# Side-chain changes in a nanobody against endoribonuclease YbeY

An aspartate sits among largely hydrophobic strand residues of the target, endoribonuclease YbeY from unclassified Nitrospirota, where it meets an arginine and a tyrosine of the starting nanobody. All complexes here are modeled, and the binding outcomes drawn from them are predictions, not measurements.

Target: MPVVLQNRQRVVALDRVWLRRTAEAVLSAARADDAELSLVLVSDRRMRALNRRYRKKDRATDVLAFPLTPSYTLPPRGGGKGEGTRPSSPPMLLGDVVISVPTARRQAAELGHGLREELRRLLVHAVLHLMGYDHERGPRDAALMARKEQAILKALGGRVRVGVQE

Starting nanobody: EVQLVESGGGLVQPGGSLRLSCAASGFTISDYAMSWVRQAPGKGLEWIGRIYADGFLLYNPSLESLVTISRDNSKNTLYLQMNSLRAEDTATYYCARDGSYRGRGYGGKTYWGQGTTVTVSS

Computed backbone of the complex, before any changes:
Amino acid sequence: MPVVLQNRQRVVALDRVWLRRTAEAVLSAARADDAELSLVLVSDRRMRALNRRYRKKDRATDVLAFPLTPSYTLPPRGGGKGEGTRPSSPPMLLGDVVISVPTARRQAAELGHGLREELRRLLVHAVLHLMGYDHERGPRDAALMARKEQAILKALGGRVRVGVQE
Amino acid sequence: EVQLVESGGGLVQPGGSLRLSCAASGFTISDYAMSWVRQAPGKGLEWIGRIYADGFLLYNPSLESLVTISRDNSKNTLYLQMNSLRAEDTATYYCARDGSYRGRGYGGKTYWGQGTTVTVSS
């Protein structure tokens, strides 16, 4: 039960078995095997509504992340950080990833790769945010997150590997 | 200061119903995603469901028939209604304010309450 997958859009046909397995592989590559992820797939309309409330912008975006355990694997920054009271037990609830599939499809086309590759990239990016990585805190944090993203994507096997036959 | 205080827990008979409350202070609950989570004795955390800022509800599919999440924005309070309770629903129930990120990495902080204990006697 590491990935709770819910598809709340019908605009783009998806292979849910592949997506669940891919999300599980991302968690494993990120060393979050004992964590749970909620993954929900939405339309542009739903994403625009969410994005408007959280970002005060009225346009769709590709992914939103809602962490529940923000210090799961954060780099040390001094003593323990208080985020209010939280339970201290495994498994860890990483939180929620919301992906607009129509936006992901358009981005895949613009970048010259398939939808599966784009979803893989979005999942890696979002999971790292749930784990506390933040590329907007400064150049060092951006480089750290980028290195981790690349390491995870490599571990998942790119489109040039034999494993792509899935 | 952000605080979340759960209440309404206690002893309930199997088949009974219970409504838990989560009183929030230091922020407006309708600006954030809010979650309910539970932990049964000796078990891990189980996510129950989430209400997003715009009112969109998402439940753990295994619990969807048993629970209803709602909020009262005028009281800044989140609710969890539980029906047809069974012994396996005995747990500490927590509310949480989910953190938030988007594709460009905006980070709202996550906060958890202290929990309220529900015991379903069998």
């Amino acid at each position: 039960m590491p990935v709770v997958l819910q598809n709340r859009q019908r605009v783009v046909a998806l292979d849910r078995v592949w997506l669940r397995r891919t999300a599980e592989a991302v968690l494993s590559a990120a060393r979050a095997d004992d964590a749970e992820l909620s993954l929900v797939l939405v339309s542009d309309r739903r994403m625009r509504a969410l994005n408007r409330r959280y970002r005060k912008k009225d346009r769709a975006t590709d992914v939103l992340a809602f962490p529940l355990t923000p210090s799961y694997t954060l780099p040390p920054r001094g003593g323990g950080k208080g985020e209010g009271t939280r339970p201290s037990s495994p498994p860890m609830l990483l939180g929620d990833v919301v992906i607009s599939v129509p936006t992901a499809r358009r981005q895949a086309a613009e970048l010259g790769h398939g939808l599966r590759e784009e979803l893989r990239r979005l999942l890696v990016h979002a999971v790292l945010h749930l784990m506390g990585y933040d590329h907007e805190r400064g150049p060092r944090d951006a480089a750290l997150m980028a290195r981790k993203e690349q390491a995870i994507l490599k571990a998942l096997g790119g489109r040039v590997r034999v494993g792509v036959q899935e | 200061e952000v605080q979340l205080v759960e209440s309404g827990g206690g002893l309930v008979q199997p088949g009974g119903s219970l409504r838990l409350s989560c009183a929030a202070s230091g922020f407006t609950i309708s600006d954030y995603a809010m979650s309910w989570v539970r932990q049964a004795p000796g078990k891990g955390l189980e996510w129950i469901g989430r209400i997003y800022a715009d009112g969109f509800l998402l439940y753990n599919p295994s619990l969807e028939s048993l629970v209803t999440i709602s909020r009262d924005n005028s009281k800044n309070t989140l609710y969890l209604q539980m029906n047809s309770l069974r012994a396996e629903d005995t747990a500490t129930y927590y509310c949480a304010r989910d953190g938030s990120y988007r594709g460009r990495g905006y980070g709202g902080k996550t906060y958890w309450g202290q929990g309220t204990t529900v015991t379903v006697s069998s």

Numbering is sequential along each chain, not by an antibody scheme. Each variant is compared with its parent, the best design so far.

## A33F+T110S

A33F+T110S is expected to weaken binding greatly. In the parent, A33 of CDR1 lies against target Y54 and F66, while T110 of CDR3 hydrogen-bonds to the target's P67 backbone. The variant has no reliable pose. Crowding at position 33 is plausible, but neither change is tested alone.

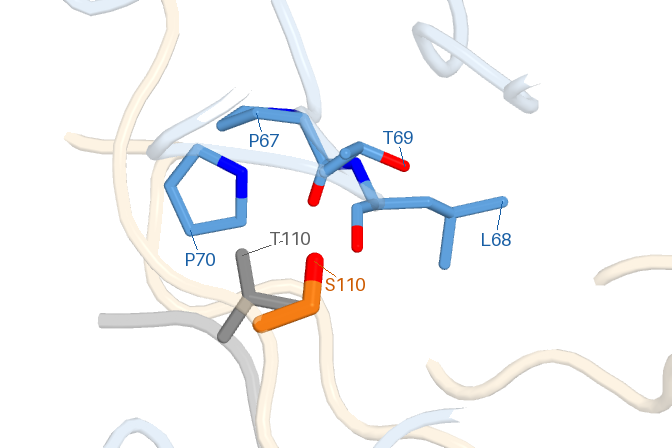
T110S overlaid on the parent's pose near target P67, L68 and P70, with the old side chain gray, the new one orange and target residues blue. Only one of the repeated predictions is pictured each time, with dashes for its possible hydrogen bonds; the text counts only contacts that most of the models share.

## L58H

With L58H, predicted affinity is much lower than the parent's. L58 of CDR2 contacts target Q6 and V40, and the variant cannot be placed with confidence. A polar ring probably suits the valine less well than leucine does.

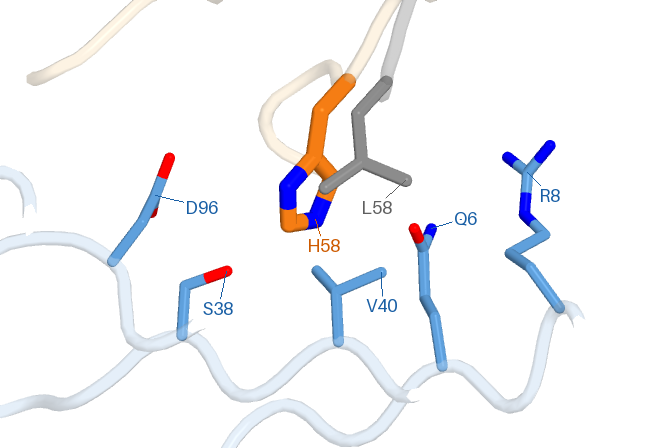
L58H with target Q6, R8 and V40.

## A33L+Y52N

For the A33L+Y52N variant, modeled affinity declines sharply. Y52 of CDR2 rests against target L50, F66 and V98 and hydrogen-bonds to D96, the strand aspartate. No dependable pose emerges: asparagine may underfill this space, leucine may crowd position 33, or both.

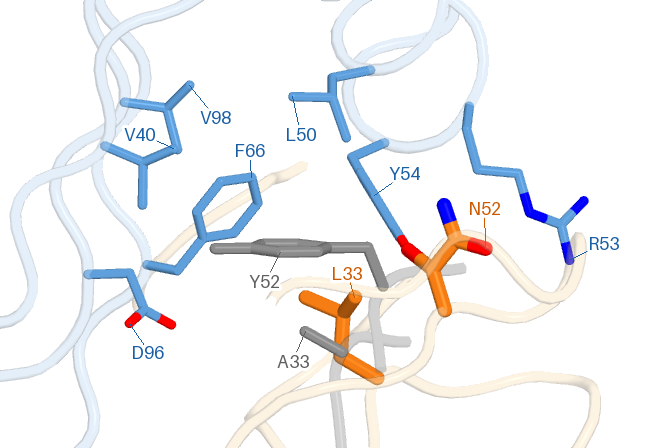
A33L+Y52N with target L50, Y54, F66 and D96.

## D54R

D54R is expected to weaken binding severely. D54 of CDR2 forms a salt bridge with target R46. The variant's placement is uncertain, but reversing the charge presumably turns attraction into repulsion.

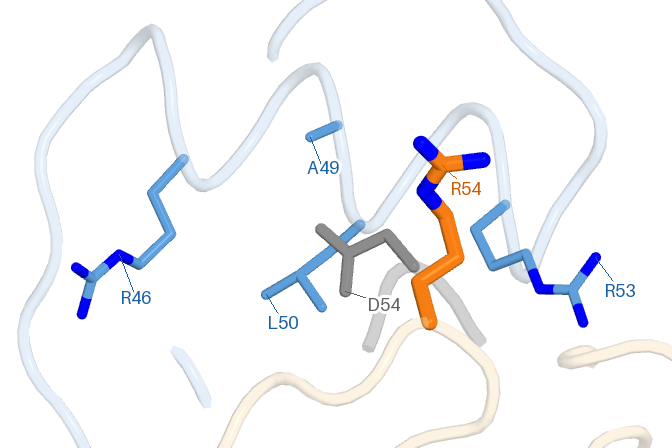
D54R with target R46, A49, L50 and R53.

## Y32P+S35R

Relative to the parent, Y32P+S35R greatly lowers predicted affinity. These CDR1 residues only graze the target, Y32 at Y54 and S35 at L68. The variant finds no clear pose, perhaps because proline distorts the loop or arginine lacks room.

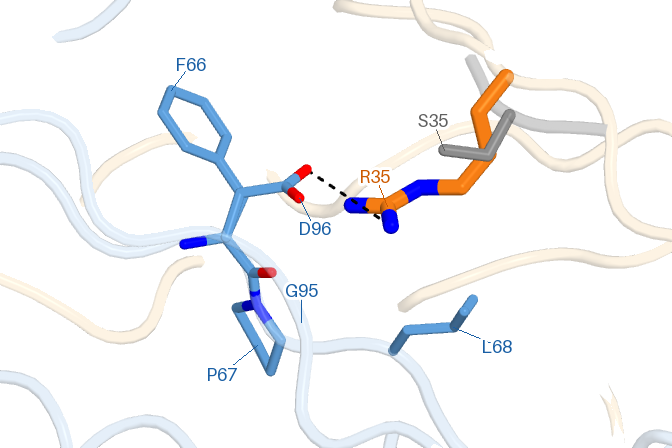
S35R with target F66, L68 and D96.

## D54Q+Y111V

For D54Q+Y111V, computed affinity falls steeply. Neutral glutamine cannot keep the salt bridge to target R46, and valine shortens a CDR3 side chain that lies against target E83. Either loss could matter, and the new contacts are unresolved.

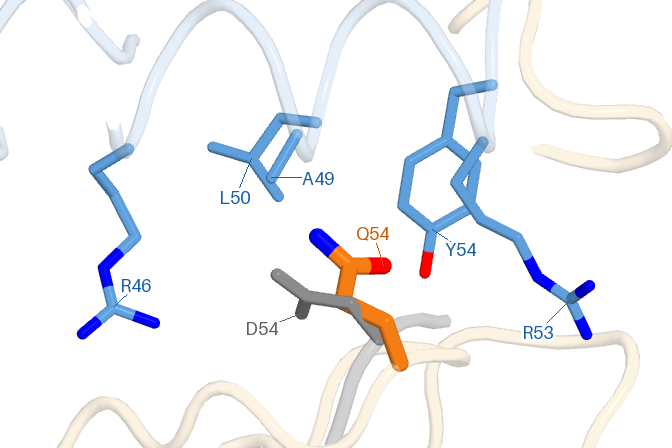
D54Q with target R46, L50 and R53.

## L58F

L58F is expected to weaken binding greatly. Phenylalanine is hydrophobic, yet like histidine it yields no trustworthy pose. This suggests that the surface at target Q6 and V40 selects for leucine's size and shape.

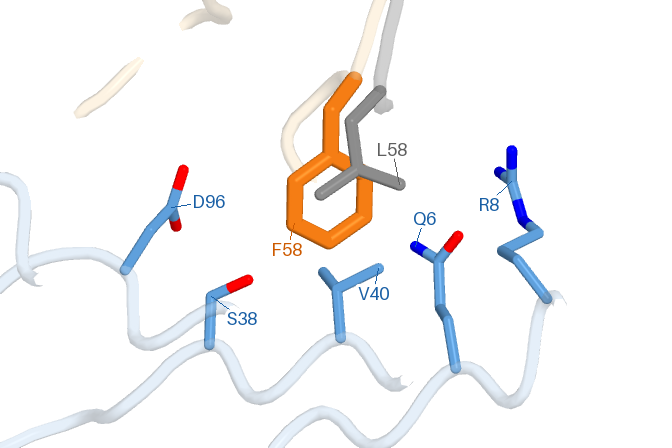
L58F with target Q6, S38 and V40.

## G99W+S100W

With G99W+S100W, predicted affinity is far lower. In CDR3, G99 makes a backbone hydrogen bond with target P67, and S100 lightly brushes target Y54, A65 and P67. The variant has no settled pose, and two indole rings may prevent such a close approach.

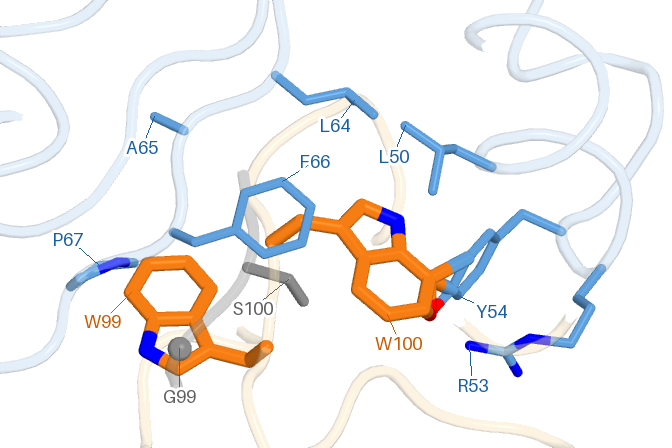
G99W+S100W with target Y54, A65, F66 and P67.

## Y59Q

For the Y59Q variant, modeled affinity declines. Y59 of CDR2 bonds to target Q6 through its backbone, which glutamine could also do. The new pose is uncertain, and the contacts do not explain the loss.

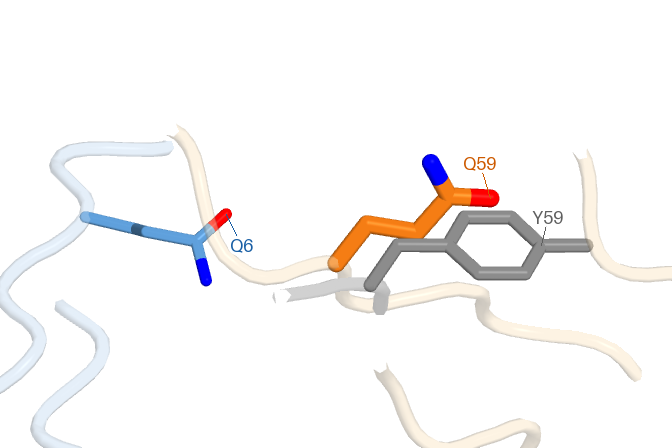
Y59Q with target Q6.

## F56L

F56L is expected to weaken binding sharply. The F56 ring in CDR2 lies against target R8 and R46. Leucine offers these arginines less surface, which may matter in this parent, although the variant cannot be reliably positioned.

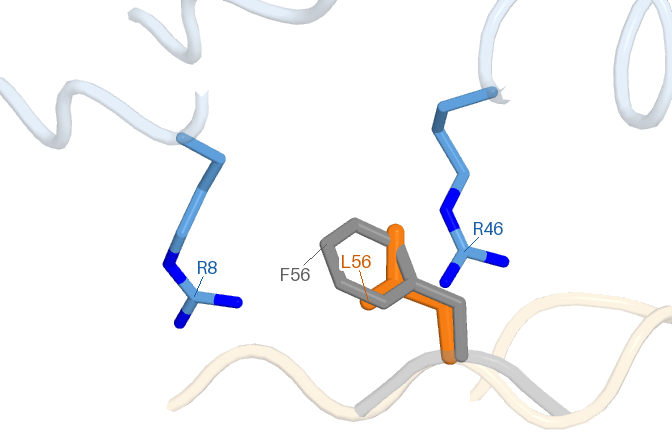
F56L with target R8 and R46.

## G103F

Relative to the parent, G103F lowers predicted affinity. G103 has no persistent target contact, and the variant's pose is unresolved. Contacts offer no explanation, though CDR3 may need glycine's flexibility here.

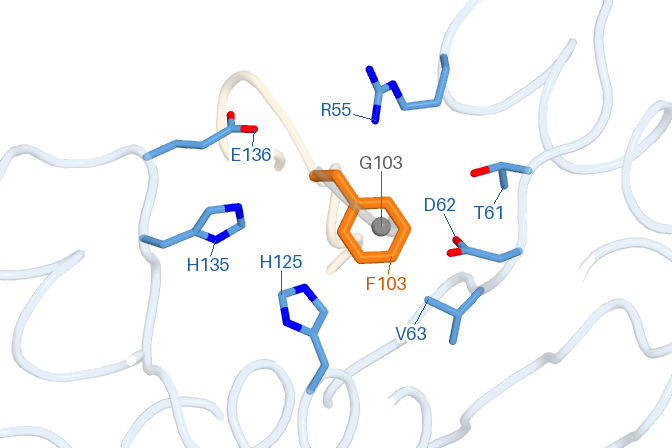
G103F overlaid on the parent's pose near target R55, H125, H135 and E136.

## Y52H

For the Y52H variant, computed affinity improves greatly. Histidine keeps the contacts with target L50 and F66 and the hydrogen bond to D96, gives up V98, and adds packing and a hydrogen bond with Y54. Binder F56 gains target V42 and L50, while binder A33 loses its bond to Y54 and binder L58 its contact with Q6. A compact ring with two nitrogens seems well suited to bridging two polar partners. This variant becomes the parent.

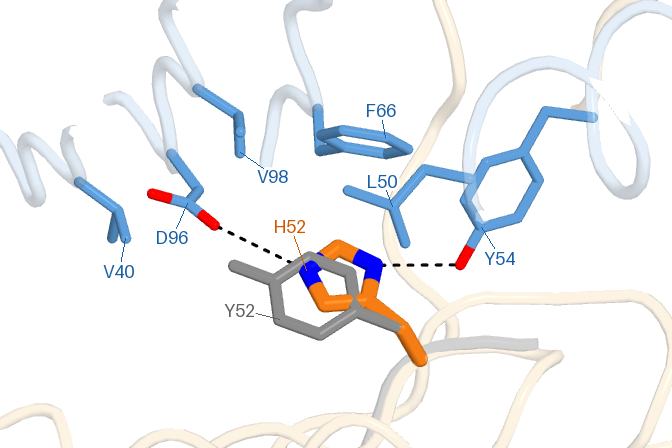
Y52H with target L50, Y54, F66 and D96.

## L57E+R102E

L57E+R102E is expected to weaken binding greatly. L57 of CDR2 skims target R8, and R102 of CDR3 contacts target L64 and the like-charged R55. Glutamates look complementary to both arginines, yet no credible pose results, so simple charge pairing does not explain the outcome.

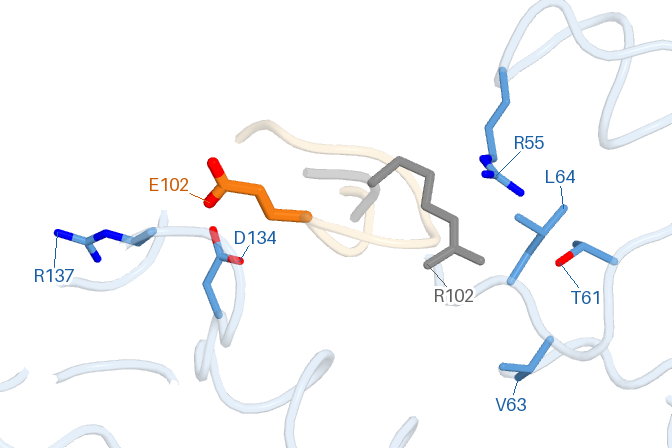
R102E overlaid on the parent's pose near target R55, L64, D134 and R137.

## R102F+T110P

With R102F+T110P, predicted affinity is higher. F102 removes the like-charge pairing with target R55, keeps contact with R55 and L64, and adds Y54 and F66. P110 trades a hydrogen bond to target P67 for packing against it, retaining L68 and P70. Binder R104 also gains contact with target E136. Better nonpolar fit at either position could account for the gain, and both changes are carried forward.

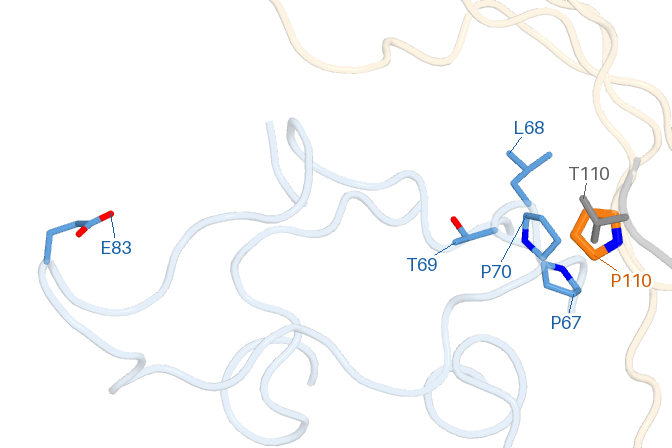
T110P with target P67, L68, T69 and P70.

## F56Y

For F56Y, modeled affinity declines steeply. The parent's F56 touches target R8, V42, R46 and L50, whereas tyrosine keeps only R46. Binder A53 also loses its backbone bond to target R53, and binder L58 its contact with R8. The added hydroxyl may displace the ring and shift CDR2.

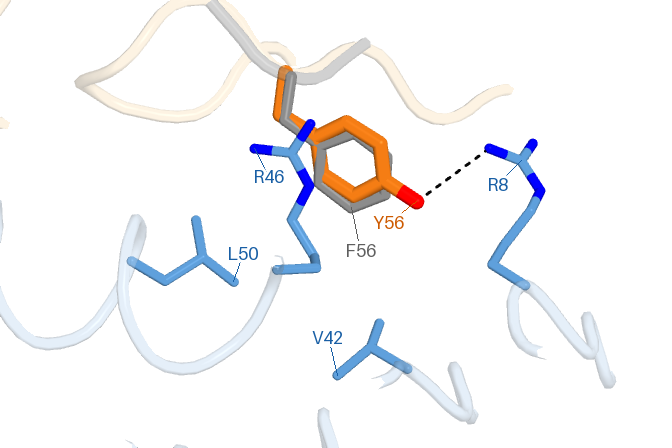
F56Y with target R8, V42, R46 and L50.

## F56L+D98H

F56L+D98H is expected to improve binding. In CDR3, D98 sits near the like-charged target D96. Histidine removes that pairing, keeps contact with target L68, and both touches F66 and hydrogen-bonds to its backbone. L56 retains only target R46. Binder L45, R50 and H52 gain hydrogen bonds to target P90, S38 and D96, respectively, while binder W47, L58 and Y59 lose contacts with L93, R8 and Q6.

Because F56L alone is unfavorable in the starting design, H98 may be offsetting a cost, but the parent differs and D98H is never isolated. Both changes are kept.

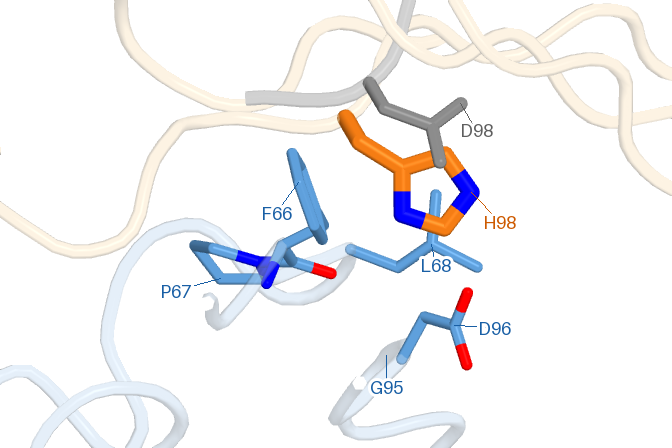
D98H with target F66, L68 and D96.

## R50K+H52R

Relative to the parent, R50K+H52R greatly lowers predicted affinity. R50 of CDR2 forms a salt bridge with target D96 and a hydrogen bond with S38, while H52 links target Y54 and D96. Both replacements are cationic, yet no convincing pose forms, suggesting that geometry matters here as well as charge. The parent is retained.

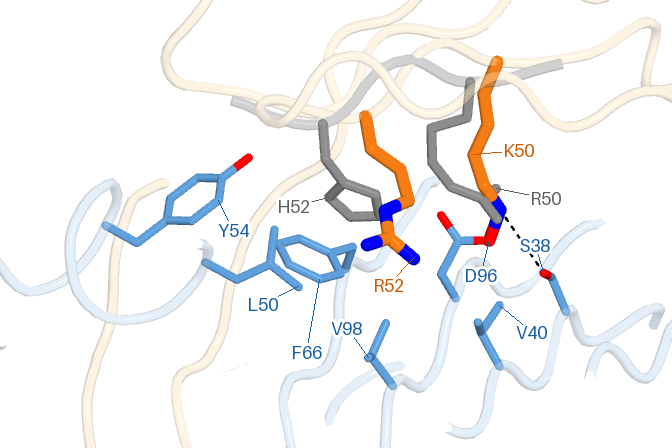
R50K+H52R with target S38, Y54, F66 and D96.

## Y52H+F56L+D98H+R102F+T110P

The best design carries these five changes. Its interface is modeled with confidence, and it is predicted to bind far better than the starting nanobody.

Final nanobody: EVQLVESGGGLVQPGGSLRLSCAASGFTISDYAMSWVRQAPGKGLEWIGRIHADGLLLYNPSLESLVTISRDNSKNTLYLQMNSLRAEDTATYYCARHGSYFGRGYGGKPYWGQGTTVTVSS

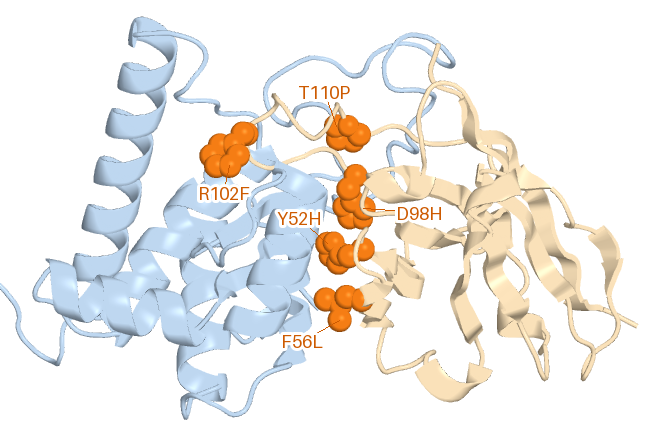
The final complex, with the target pale blue, the binder pale orange and side chains that differ from the start as orange spheres.

The predictions favor a binder that meets target D96 with arginine at position 50 and histidine at 52, the only change shown to help on its own. They also favor aspartate at 54 opposite target R46, leucine at 58 against target V40, and probably small residues at 33 and 99, where the binder's backbone bonds to the target. Position 56 takes phenylalanine or, in the final context, leucine.

In CDR3, paired changes support histidine at 98 beside target F66, phenylalanine at 102 against R55, and proline at 110 along P67 to P70. Binder framework residues V37, L45, Y94 and W112 extend the interface over target L68, P87 and L93, although no variant tests them.

The models disfavor a positive charge at binder position 54, tyrosine at 56, rings at 58, glutamine at 59 and phenylalanine at 103. With less certainty, since the changes come in pairs, they also disfavor bulk at 33, 35, 99 and 100, asparagine or arginine at 52, and glutamates at 57 and 102.